Editing a nanobody against a Halobacteriales restriction endonuclease

The starting design was a 112-residue nanobody (VHH) seated on a mostly helical face of a restriction endonuclease from Halobacteriales, possibly a single domain of the enzyme. All structures and binding outcomes here were computed, not measured.

Target sequence: MDVVGHADEHFVAVELEWRRADPVNNTAKLLYYVDEGELDDYDRISVFQVFTGYYDLASGGISSKREIAEFVGDVAADSFSQVSFSPVTFGLEPPKRGGEWPEEWEAVAEETVEKIVRRV

Starting nanobody: EVQLVESGGGLVQAGGSLRLSCVASGITSSLRIAAWYRQPPGNERDWVATIVLGSTKYADSVKGRFTVSRDNAKNTLYLQMNSLEPEDTATYYCWDLLRNIWGQGTLVTVSS

Predicted complex (target, then binder):
């Protein structure tokens, strides 16, 4: 689920990566559009990519899917001065289809939103 | 329709080199955001390298031995593979991250 908003000259995108096999795709598209000048009217472009515990490895660390998505975001931020890219951890693994979220999900969601708002 | 075609695979002795190519046909815009993966026999696809607007990142297992590059004029992605080891034996795939399309793969076999 993706959330896009803008006010004045600030474009904000929040990309939610619950269980996607290809979390990099949306960031790659954003980078492409910025490189092509499609977002030149904005002074600031803030991208927050929210990864759930689905991308955590049992052995510790993060999956290559997340590593690649972060690399694309890092290159975007390094290449375009108006772009910021912030990976954000949502500290719960989503349930499988039909399952229930853990009881503490609202607190984790509130913490996640606060991290994003602080940086907008 | 866009298709990716890998080529350049083959049999090579350990310590040798190969250069793989990935050509995008149909739509010629770009492999500027792209990656190489490989699938060893009987295993899952493993990430090898990614290129994003000229910046590159490599899996630890191939750093210093493999180099990804792109020829803008030919819409072609390359993987130069040096100091090959038997564990590099795999089918190698290119992946256009922007379009989320994969090639059919090219087999690399490294013998001792």
């Amino acid at each position: 689920m993706d959330v896009v908003g803008h006010a004045d000259e600030h474009f904000v995108a929040v990309e939610l990566e619950w269980r996607r096999a290809d979390p990099v795709n949306n960031t790659a598209k954003l980078l492409y559009y910025v490189d092509e000048g499609e977002l030149d009217d904005y002074d600031r472009i803030s991208v927050f990519q929210v990864f759930t515990g689905y991308y955590d490895l049992a052995s510790g660390g993060i999956s290559s899917k997340r590593e690649i998505a972060e690399f694309v975001g890092d290159v975007a931020a390094d290449s375009f001065s108006q772009v910021s890219f912030s990976p954000v951890t949502f500290g719960l693994e989503p349930p499988k289809r039909g399952g229930e979220w853990p009881e503490e999900w609202e607190a984790v969601a509130e913490e996640t939103v606060e991290k994003i708002v602080r940086r907008v | 329709e866009v298709q990716l075609v890998e080529s350049g695979g083959g049999l090579v002795q350990a310590g040798g080199s190969l250069r793989l190519s990935c050509v995008a046909s149909g739509i010629t815009s770009s492999l500027r955001i792209a990656a190489w993966y490989r699938q060893p026999p009987g295993n899952e696809r493993d990430w090898v390298a990614t290129i994003v607007l000229g910046s590159t990142k490599y899996a630890d297992s191939v750093k210093g031995r493999f180099t990804v590059s792109r020829d803008n004029a030919k819409n072609t992605l390359y993987l130069q593979m040096n100091s090959l080891e038997p564990e590099d034996t795999a089918t190698y795939y290119c992946w256009d991250l922007l379009r989320n399309i994969w090639g059919q793969g090219t087999l690399v076999t490294v013998s001792s």

Numbering runs sequentially along each chain, without an antibody scheme. The nanobody's CDR1 and CDR3 loops covered the target from Asp22 to Asp35, with hydrophobic contacts, backbone hydrogen bonds to Asn25 and a salt bridge to Asp35. CDR2 lay against the target's Leu31, Phe71, Val72 and Val75, while the binder's framework residues Tyr37 and Trp47 met the target's Ile68. Each round edited the best design so far, called the reference, and was compared with it.

Round 1 combined S29G in CDR1 with G54P in CDR2, where neither original residue had a steady contact with the target. The pair was predicted to impair binding, and no reliable pose emerged. Glycine loosens a backbone and proline restricts it, so either could have disturbed a loop's shape.

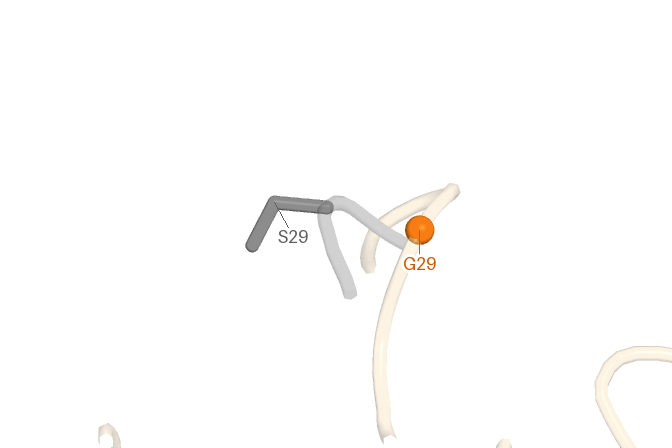
The S29G site, with no target residue near enough to draw; close-ups show the old side chain in gray, the new one in orange and target residues in blue. The close-ups each come from a single predicted structure, whose polar contacts are dashed; the description keeps to bonds found in a majority of the models.

Round 2 made S55L and K57A in CDR2. Ser55 had rested on the target's Val75, and Lys57 on its Phe71. Predicted binding was greatly reduced, and the variant could not be placed with confidence. Leucine may have crowded the helix, or alanine may have removed useful packing by the long lysine chain.

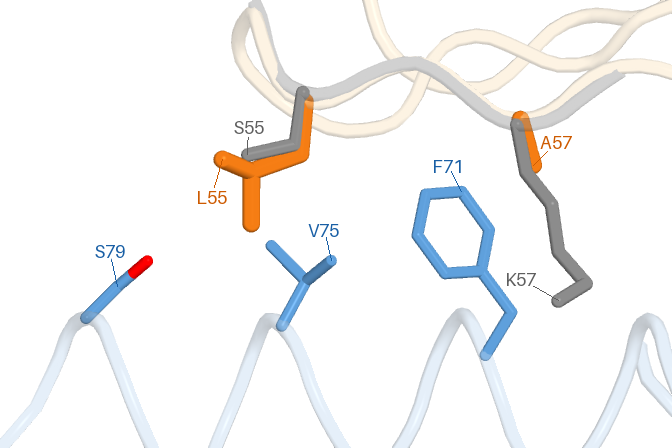
S55L and K57A laid onto the earlier design's pose, beside the target's Phe71, Val75 and Ser79.

Round 3 paired R32K in CDR1 with L98F in CDR3. Arg32 had formed the salt bridge to the target's Asp35, while Leu98 touched the target's Lys29 and Tyr32 and hydrogen-bonded through its backbone to Asn25. The pair was expected to enhance affinity and became the reference. Lys32 bridged to both Asp35 and Glu36 and leaned on Tyr32, Phe98 added the target's Tyr33 to the old contacts, and the binder's Lys57 gained a salt bridge to Glu67. Better charge pairing or broader aromatic packing could account for the gain.

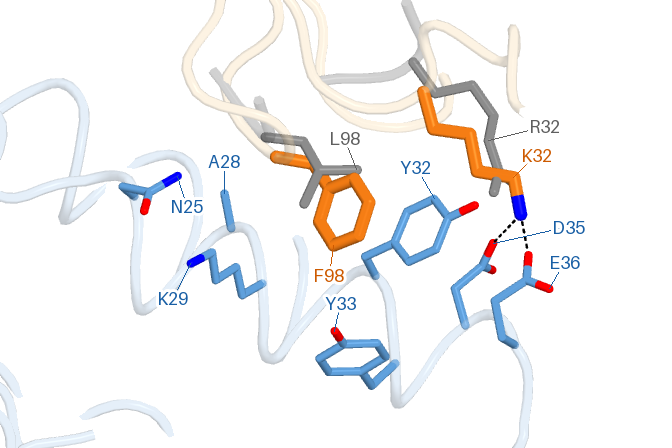
R32K and L98F with the target's Asn25, Lys29, Tyr32, Tyr33, Asp35 and Glu36.

In round 4, K32R reversed the edit facing the target's Asp35 and Glu36, and V52I enlarged a CDR2 residue sitting on the target's Phe71, Val72 and Val75. This was predicted to impair binding severely, leaving no trustworthy pose. Arginine had been compatible with the starting pose, so crowding by isoleucine seemed the likelier cause, though it was not tested alone.

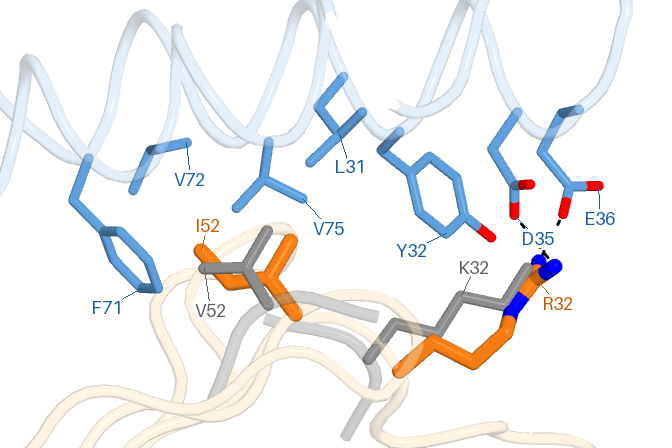
K32R and V52I near the target's Asp35, Glu36, Phe71, Val72 and Val75.

Round 5 tried L53K, at a CDR2 position touching the target's Leu31. Predicted binding was essentially unchanged, so the reference stayed. The lysine kept Leu31, reached Phe80 and formed a salt bridge with Asp35, but the binder lost some packing on Val72 and Val75 and the backbone bond from Phe98 to Asn25. The gains and losses may have cancelled.

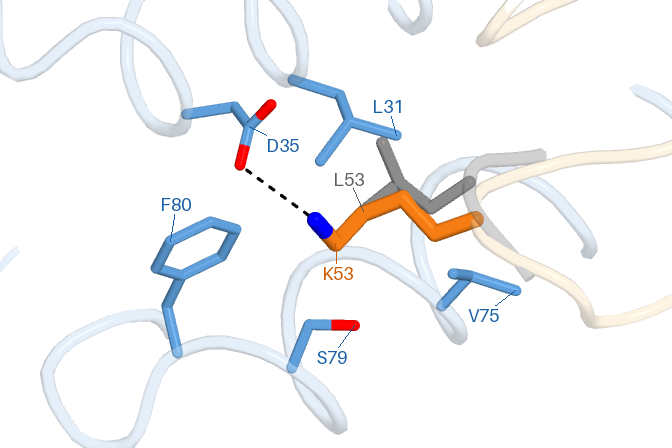
L53K among the target's Leu31, Asp35, Val75 and Phe80.

Round 6 brought I33L in CDR1 and T56Q in CDR2. Ile33 had lain against the target's Ala28, Leu31 and Tyr32, whereas Thr56 only grazed Phe71. The edits made no real difference to expected affinity and were not kept. Leucine retained Ala28 and Leu31, and glutamine stayed at the margin, suggesting that both positions had some latitude.

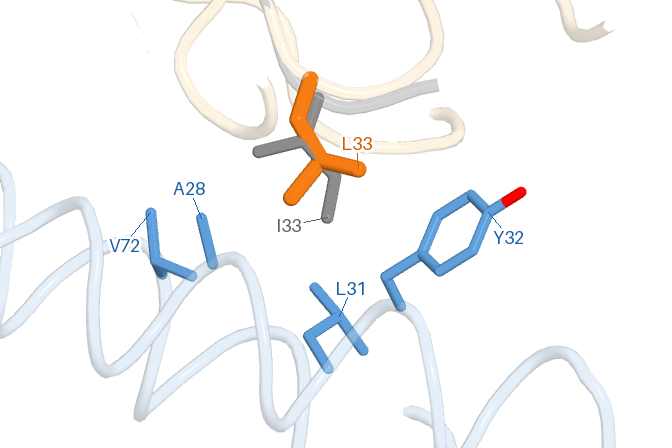
I33L beside the target's Ala28, Leu31, Tyr32 and Val72.

Round 7 made F98V and N100S in CDR3. Phe98 had covered the target's Lys29, Tyr32 and Tyr33, and Asn100 had merely brushed Asp22 and Asn25. Predicted binding was improved, and both edits were carried forward. Val98 kept the backbone bond to Asn25 and settled on Ala28 and Tyr32, while Ser100 added a hydrogen bond to Asn25. Smaller side chains may have seated the loop better, outweighing losses such as the salt bridge to Glu36, but neither edit can be credited alone.

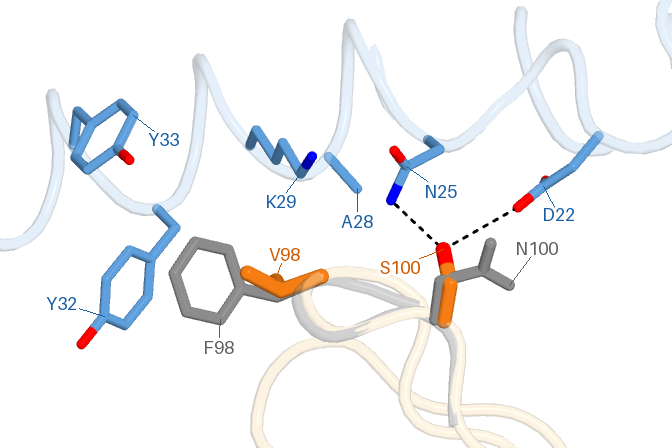
F98V and N100S around the target's Asn25, Ala28, Lys29 and Tyr32.

Round 8 tested I33F, with the binder's Ile33 now touching the target's Leu31 and Tyr32. Predicted binding held steady, as did the reference. The ring met the same partners, and the binder's Leu53 picked up Phe80. There was apparently room for a larger hydrophobic group, but little reward for it.

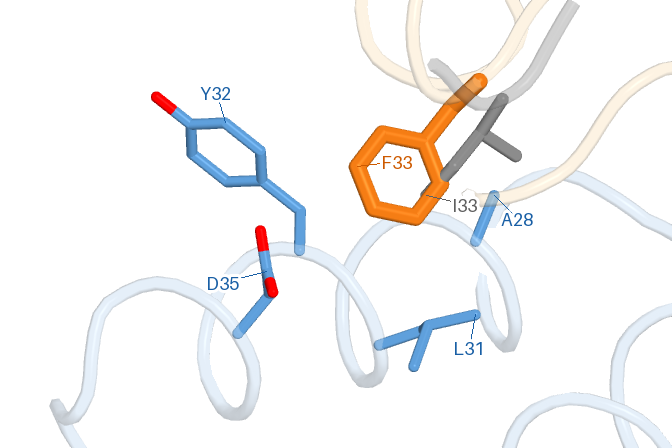
I33F with the target's Ala28, Leu31, Tyr32 and Asp35.

Round 9 combined G54P, at the CDR2 glycine with no steady target contact, and V98L, at the valine resting on the target's Ala28 and Tyr32. Together they were expected to reduce affinity sharply. Leu98 shifted to Lys29 and Tyr32 and lacked the backbone bond to Asn25, while CDR2 lost packing on Phe71 and Leu31. Leucine had made that bond in the starting design, so distortion by proline, also present in round 1, was a plausible but unproven cause.

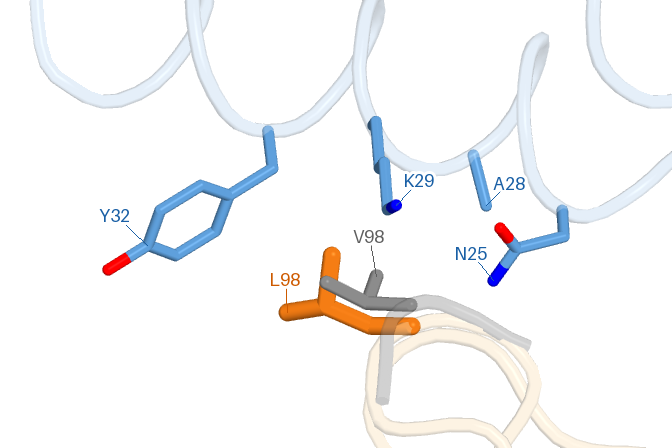
V98L facing the target's Asn25, Ala28, Lys29 and Tyr32.

Round 10 introduced V98D and R99Y in CDR3. Besides Val98's contacts with the target's Asn25, Ala28 and Tyr32, the binder's Arg99 had a hydrogen bond to that tyrosine. Predicted binding was much reduced. Asp98 hardly engaged the target, Tyr99 had no lasting contact, and the binder's Leu97 lost its backbone bond to Asn25. A carboxylate is costly to bury against nonpolar groups, which, along with the loss of arginine, may have loosened the loop.

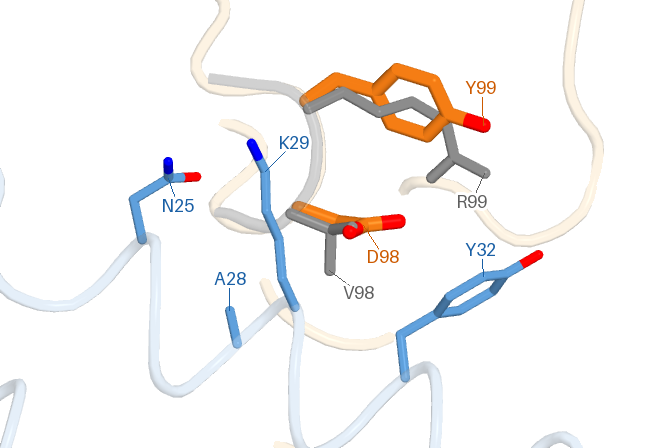
V98D and R99Y near the target's Asn25, Ala28, Lys29 and Tyr32.

Round 11 used I33V and T56V, replacing the isoleucine on the target's Leu31 and Tyr32 and the threonine skimming Phe71. Expected affinity stayed about level, and neither edit was retained. Val33 touched Ala28 and Leu31, while Val56 remained peripheral, probably too far out for its hydrophobicity to matter.

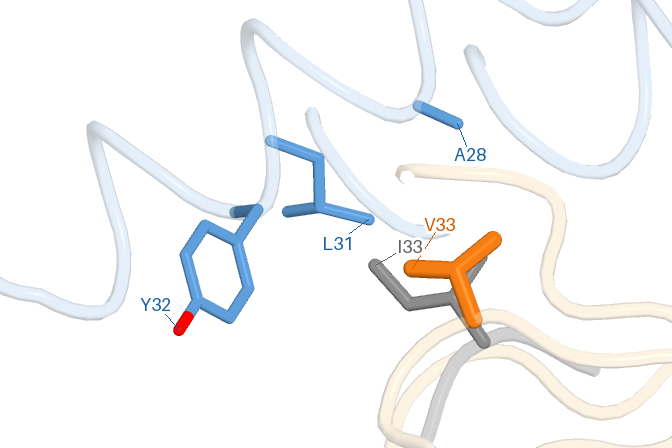
I33V against the target's Ala28, Leu31 and Tyr32.

Round 12 made V52N and S55A in CDR2. Val52 had contacted the target's Phe71, Val72 and Val75, and Ser55 its Phe71 and Val75. The pair was predicted to impair binding badly, and no dependable pose was found. An amide would probably lack hydrogen-bond partners on that oily patch, although losing the serine hydroxyl may also have mattered.

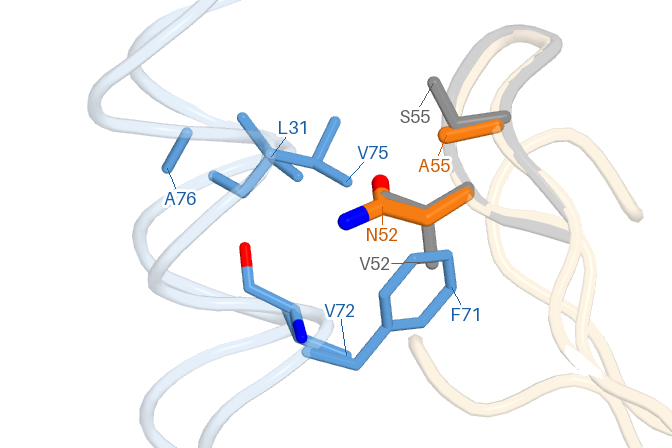
V52N and S55A laid onto the earlier design's pose, by the target's Phe71, Val72 and Val75.

Round 13 tried S29W at the CDR1 serine that had no steady contact. Predicted binding was about the same, and the edit was set aside. Tryptophan only skimmed the target's Tyr32, though the binder's Ser30 gained a backbone bond to it and Lys32 regained Glu36. The large ring presumably stayed mostly in solvent.

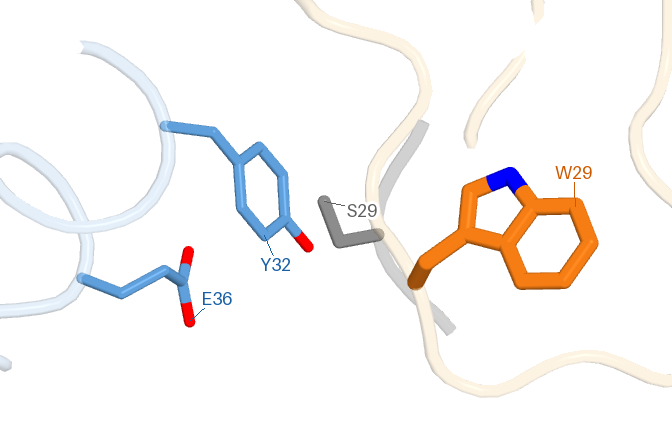
S29W near the target's Tyr32 and Glu36.

Round 14 made V52A alone, at the valine on the target's Phe71, Val72 and Val75. It was predicted to improve binding and became the reference. Alanine touched only Val75, the binder's Ser55 lost that residue, and Ile33 regained the target's Ala28. The contacts do not explain the gain well, but valine may have been a little too bulky for CDR2 to lie comfortably on the helix.

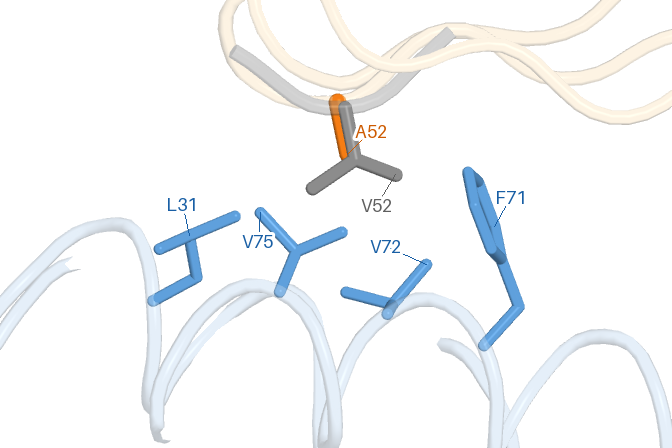
V52A beside the target's Leu31, Phe71, Val72 and Val75.

Round 15 paired A52W with L97Y. Ala52 had touched the target's Val75, while Leu97 in CDR3 lay on Val24 and made a backbone bond to Asn25. Predicted binding was reduced. Trp52 spread across Leu31, Val72, Val75, Ala76 and Phe80, but the binder's Ile33 and Leu53 both lost Leu31, and Tyr97 kept Val24 without the Asn25 bond. The new bulk may have displaced better-fitting contacts in either loop.

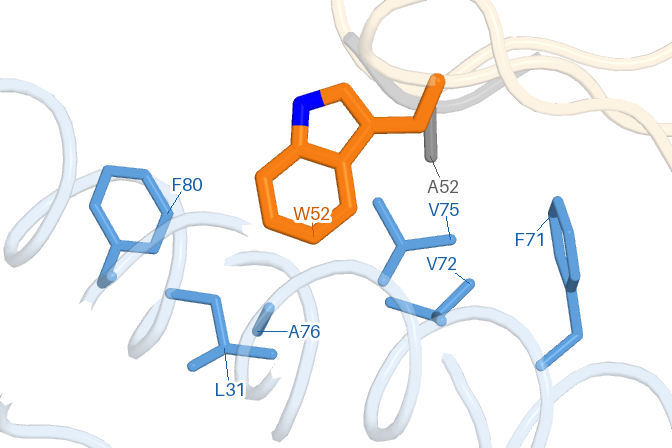
A52W among the target's Leu31, Val72, Val75, Ala76 and Phe80.

Round 16 tested T50D, where the CDR2 threonine rested on the target's Phe71. This single edit was expected to reduce affinity greatly. Aspartate still lay against Phe71 and also met Ile68, so the likely problem was chemical: a charge pressed onto a hydrophobic surface gives up water without gaining a partner.

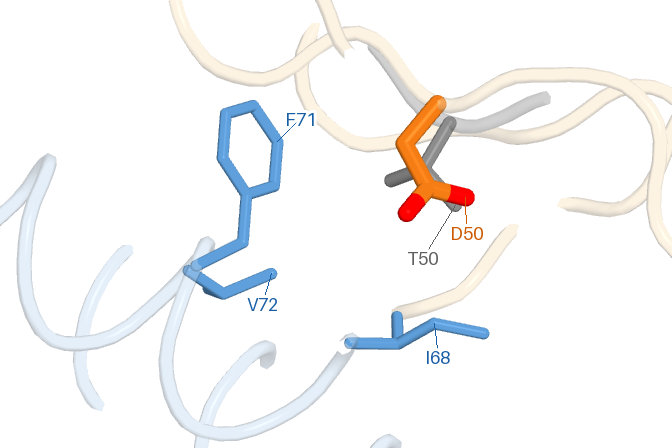
T50D facing the target's Ile68, Phe71 and Val72.

Round 17 tried I33V by itself, with Ile33 on the target's Ala28, Leu31 and Tyr32. Predicted binding was effectively unchanged, leaving the reference in place. Valine traded Tyr32 for Val72, and the binder's Lys32 and Arg99 picked up polar contacts with the target's Glu36 and Tyr32, respectively. Hydrophobic character again seemed to matter more than exact shape.

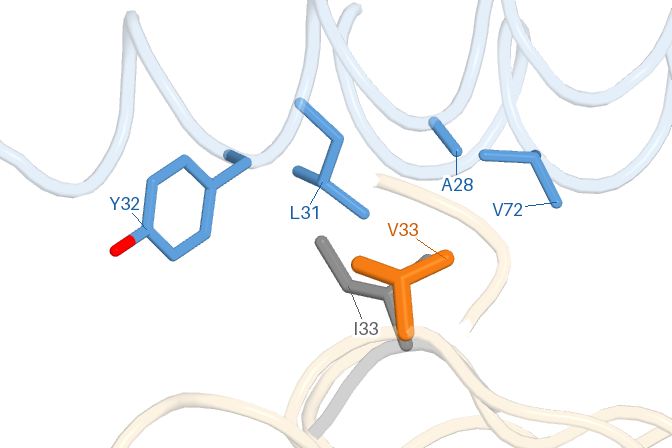
I33V with the target's Ala28, Leu31, Tyr32 and Val72.

Round 18 combined K32R and L53W. Lys32 had bridged to the target's Asp35, and Leu53 had touched Leu31 and Asp35. The combination was predicted to impair binding. Arg32 added Glu36, and Trp53 reached Ala76 and Phe80 and hydrogen-bonded to Asp35, yet the binder's Ile33 lost the target's Leu31 and Tyr32. The larger side chains may have pushed it out of place, with neither edit separable from the other.

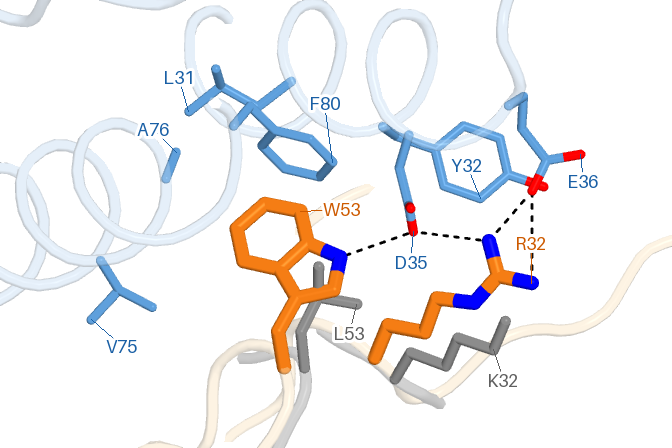
K32R and L53W near the target's Leu31, Asp35, Glu36, Ala76 and Phe80.

The best design overall was the one from round 14, carrying R32K, V52A, L98V and N100S relative to the start. Its predicted binding was greatly improved over the starting design, and its interface was modelled with confidence.

Final nanobody: EVQLVESGGGLVQAGGSLRLSCVASGITSSLKIAAWYRQPPGNERDWVATIALGSTKYADSVKGRFTVSRDNAKNTLYLQMNSLEPEDTATYYCWDLVRSIWGQGTLVTVSS

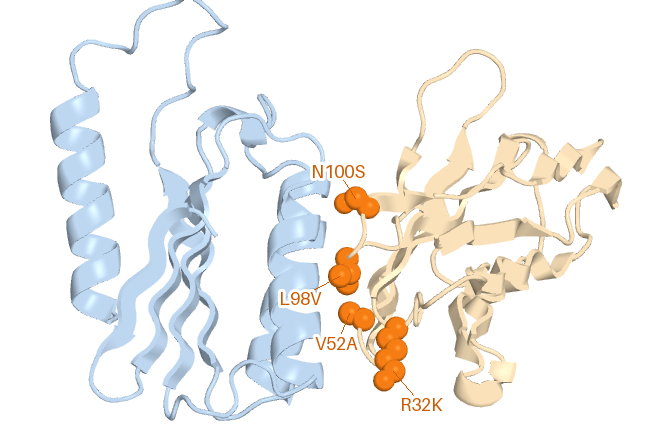
The whole final complex, with the target in pale blue, the binder in pale orange and side chains that differ from the start as orange spheres.

For this target, the predictions favored a compact CDR3 anchored on the target's Asn25 by the backbones of Leu97 and Val98 and by Ser100, with nonpolar side chains at binder positions 97 and 98 covering the target's Val24, Ala28 and Tyr32. They favored a positive residue at binder position 32 opposite the target's Asp35, preferably lysine, though that choice was never isolated. Binder position 33 accepted isoleucine, leucine, valine or phenylalanine against the target's Leu31, and position 53 took leucine or lysine. Along the target's Ile68, Phe71 and Val75, the predictions favored a small alanine at binder position 52, supported by Trp47, Thr50, Ser55 and Lys57.

The clearest thing to avoid was aspartate at binder position 50. With less certainty, since they came in pairs, the predictions also disfavored aspartate at 98, larger or polar residues at 52, tryptophan at 53, tyrosine at 97 or 99, proline at 54, and replacing Ser55 or Lys57. Fit and matching chemistry appeared to count for more than added contact.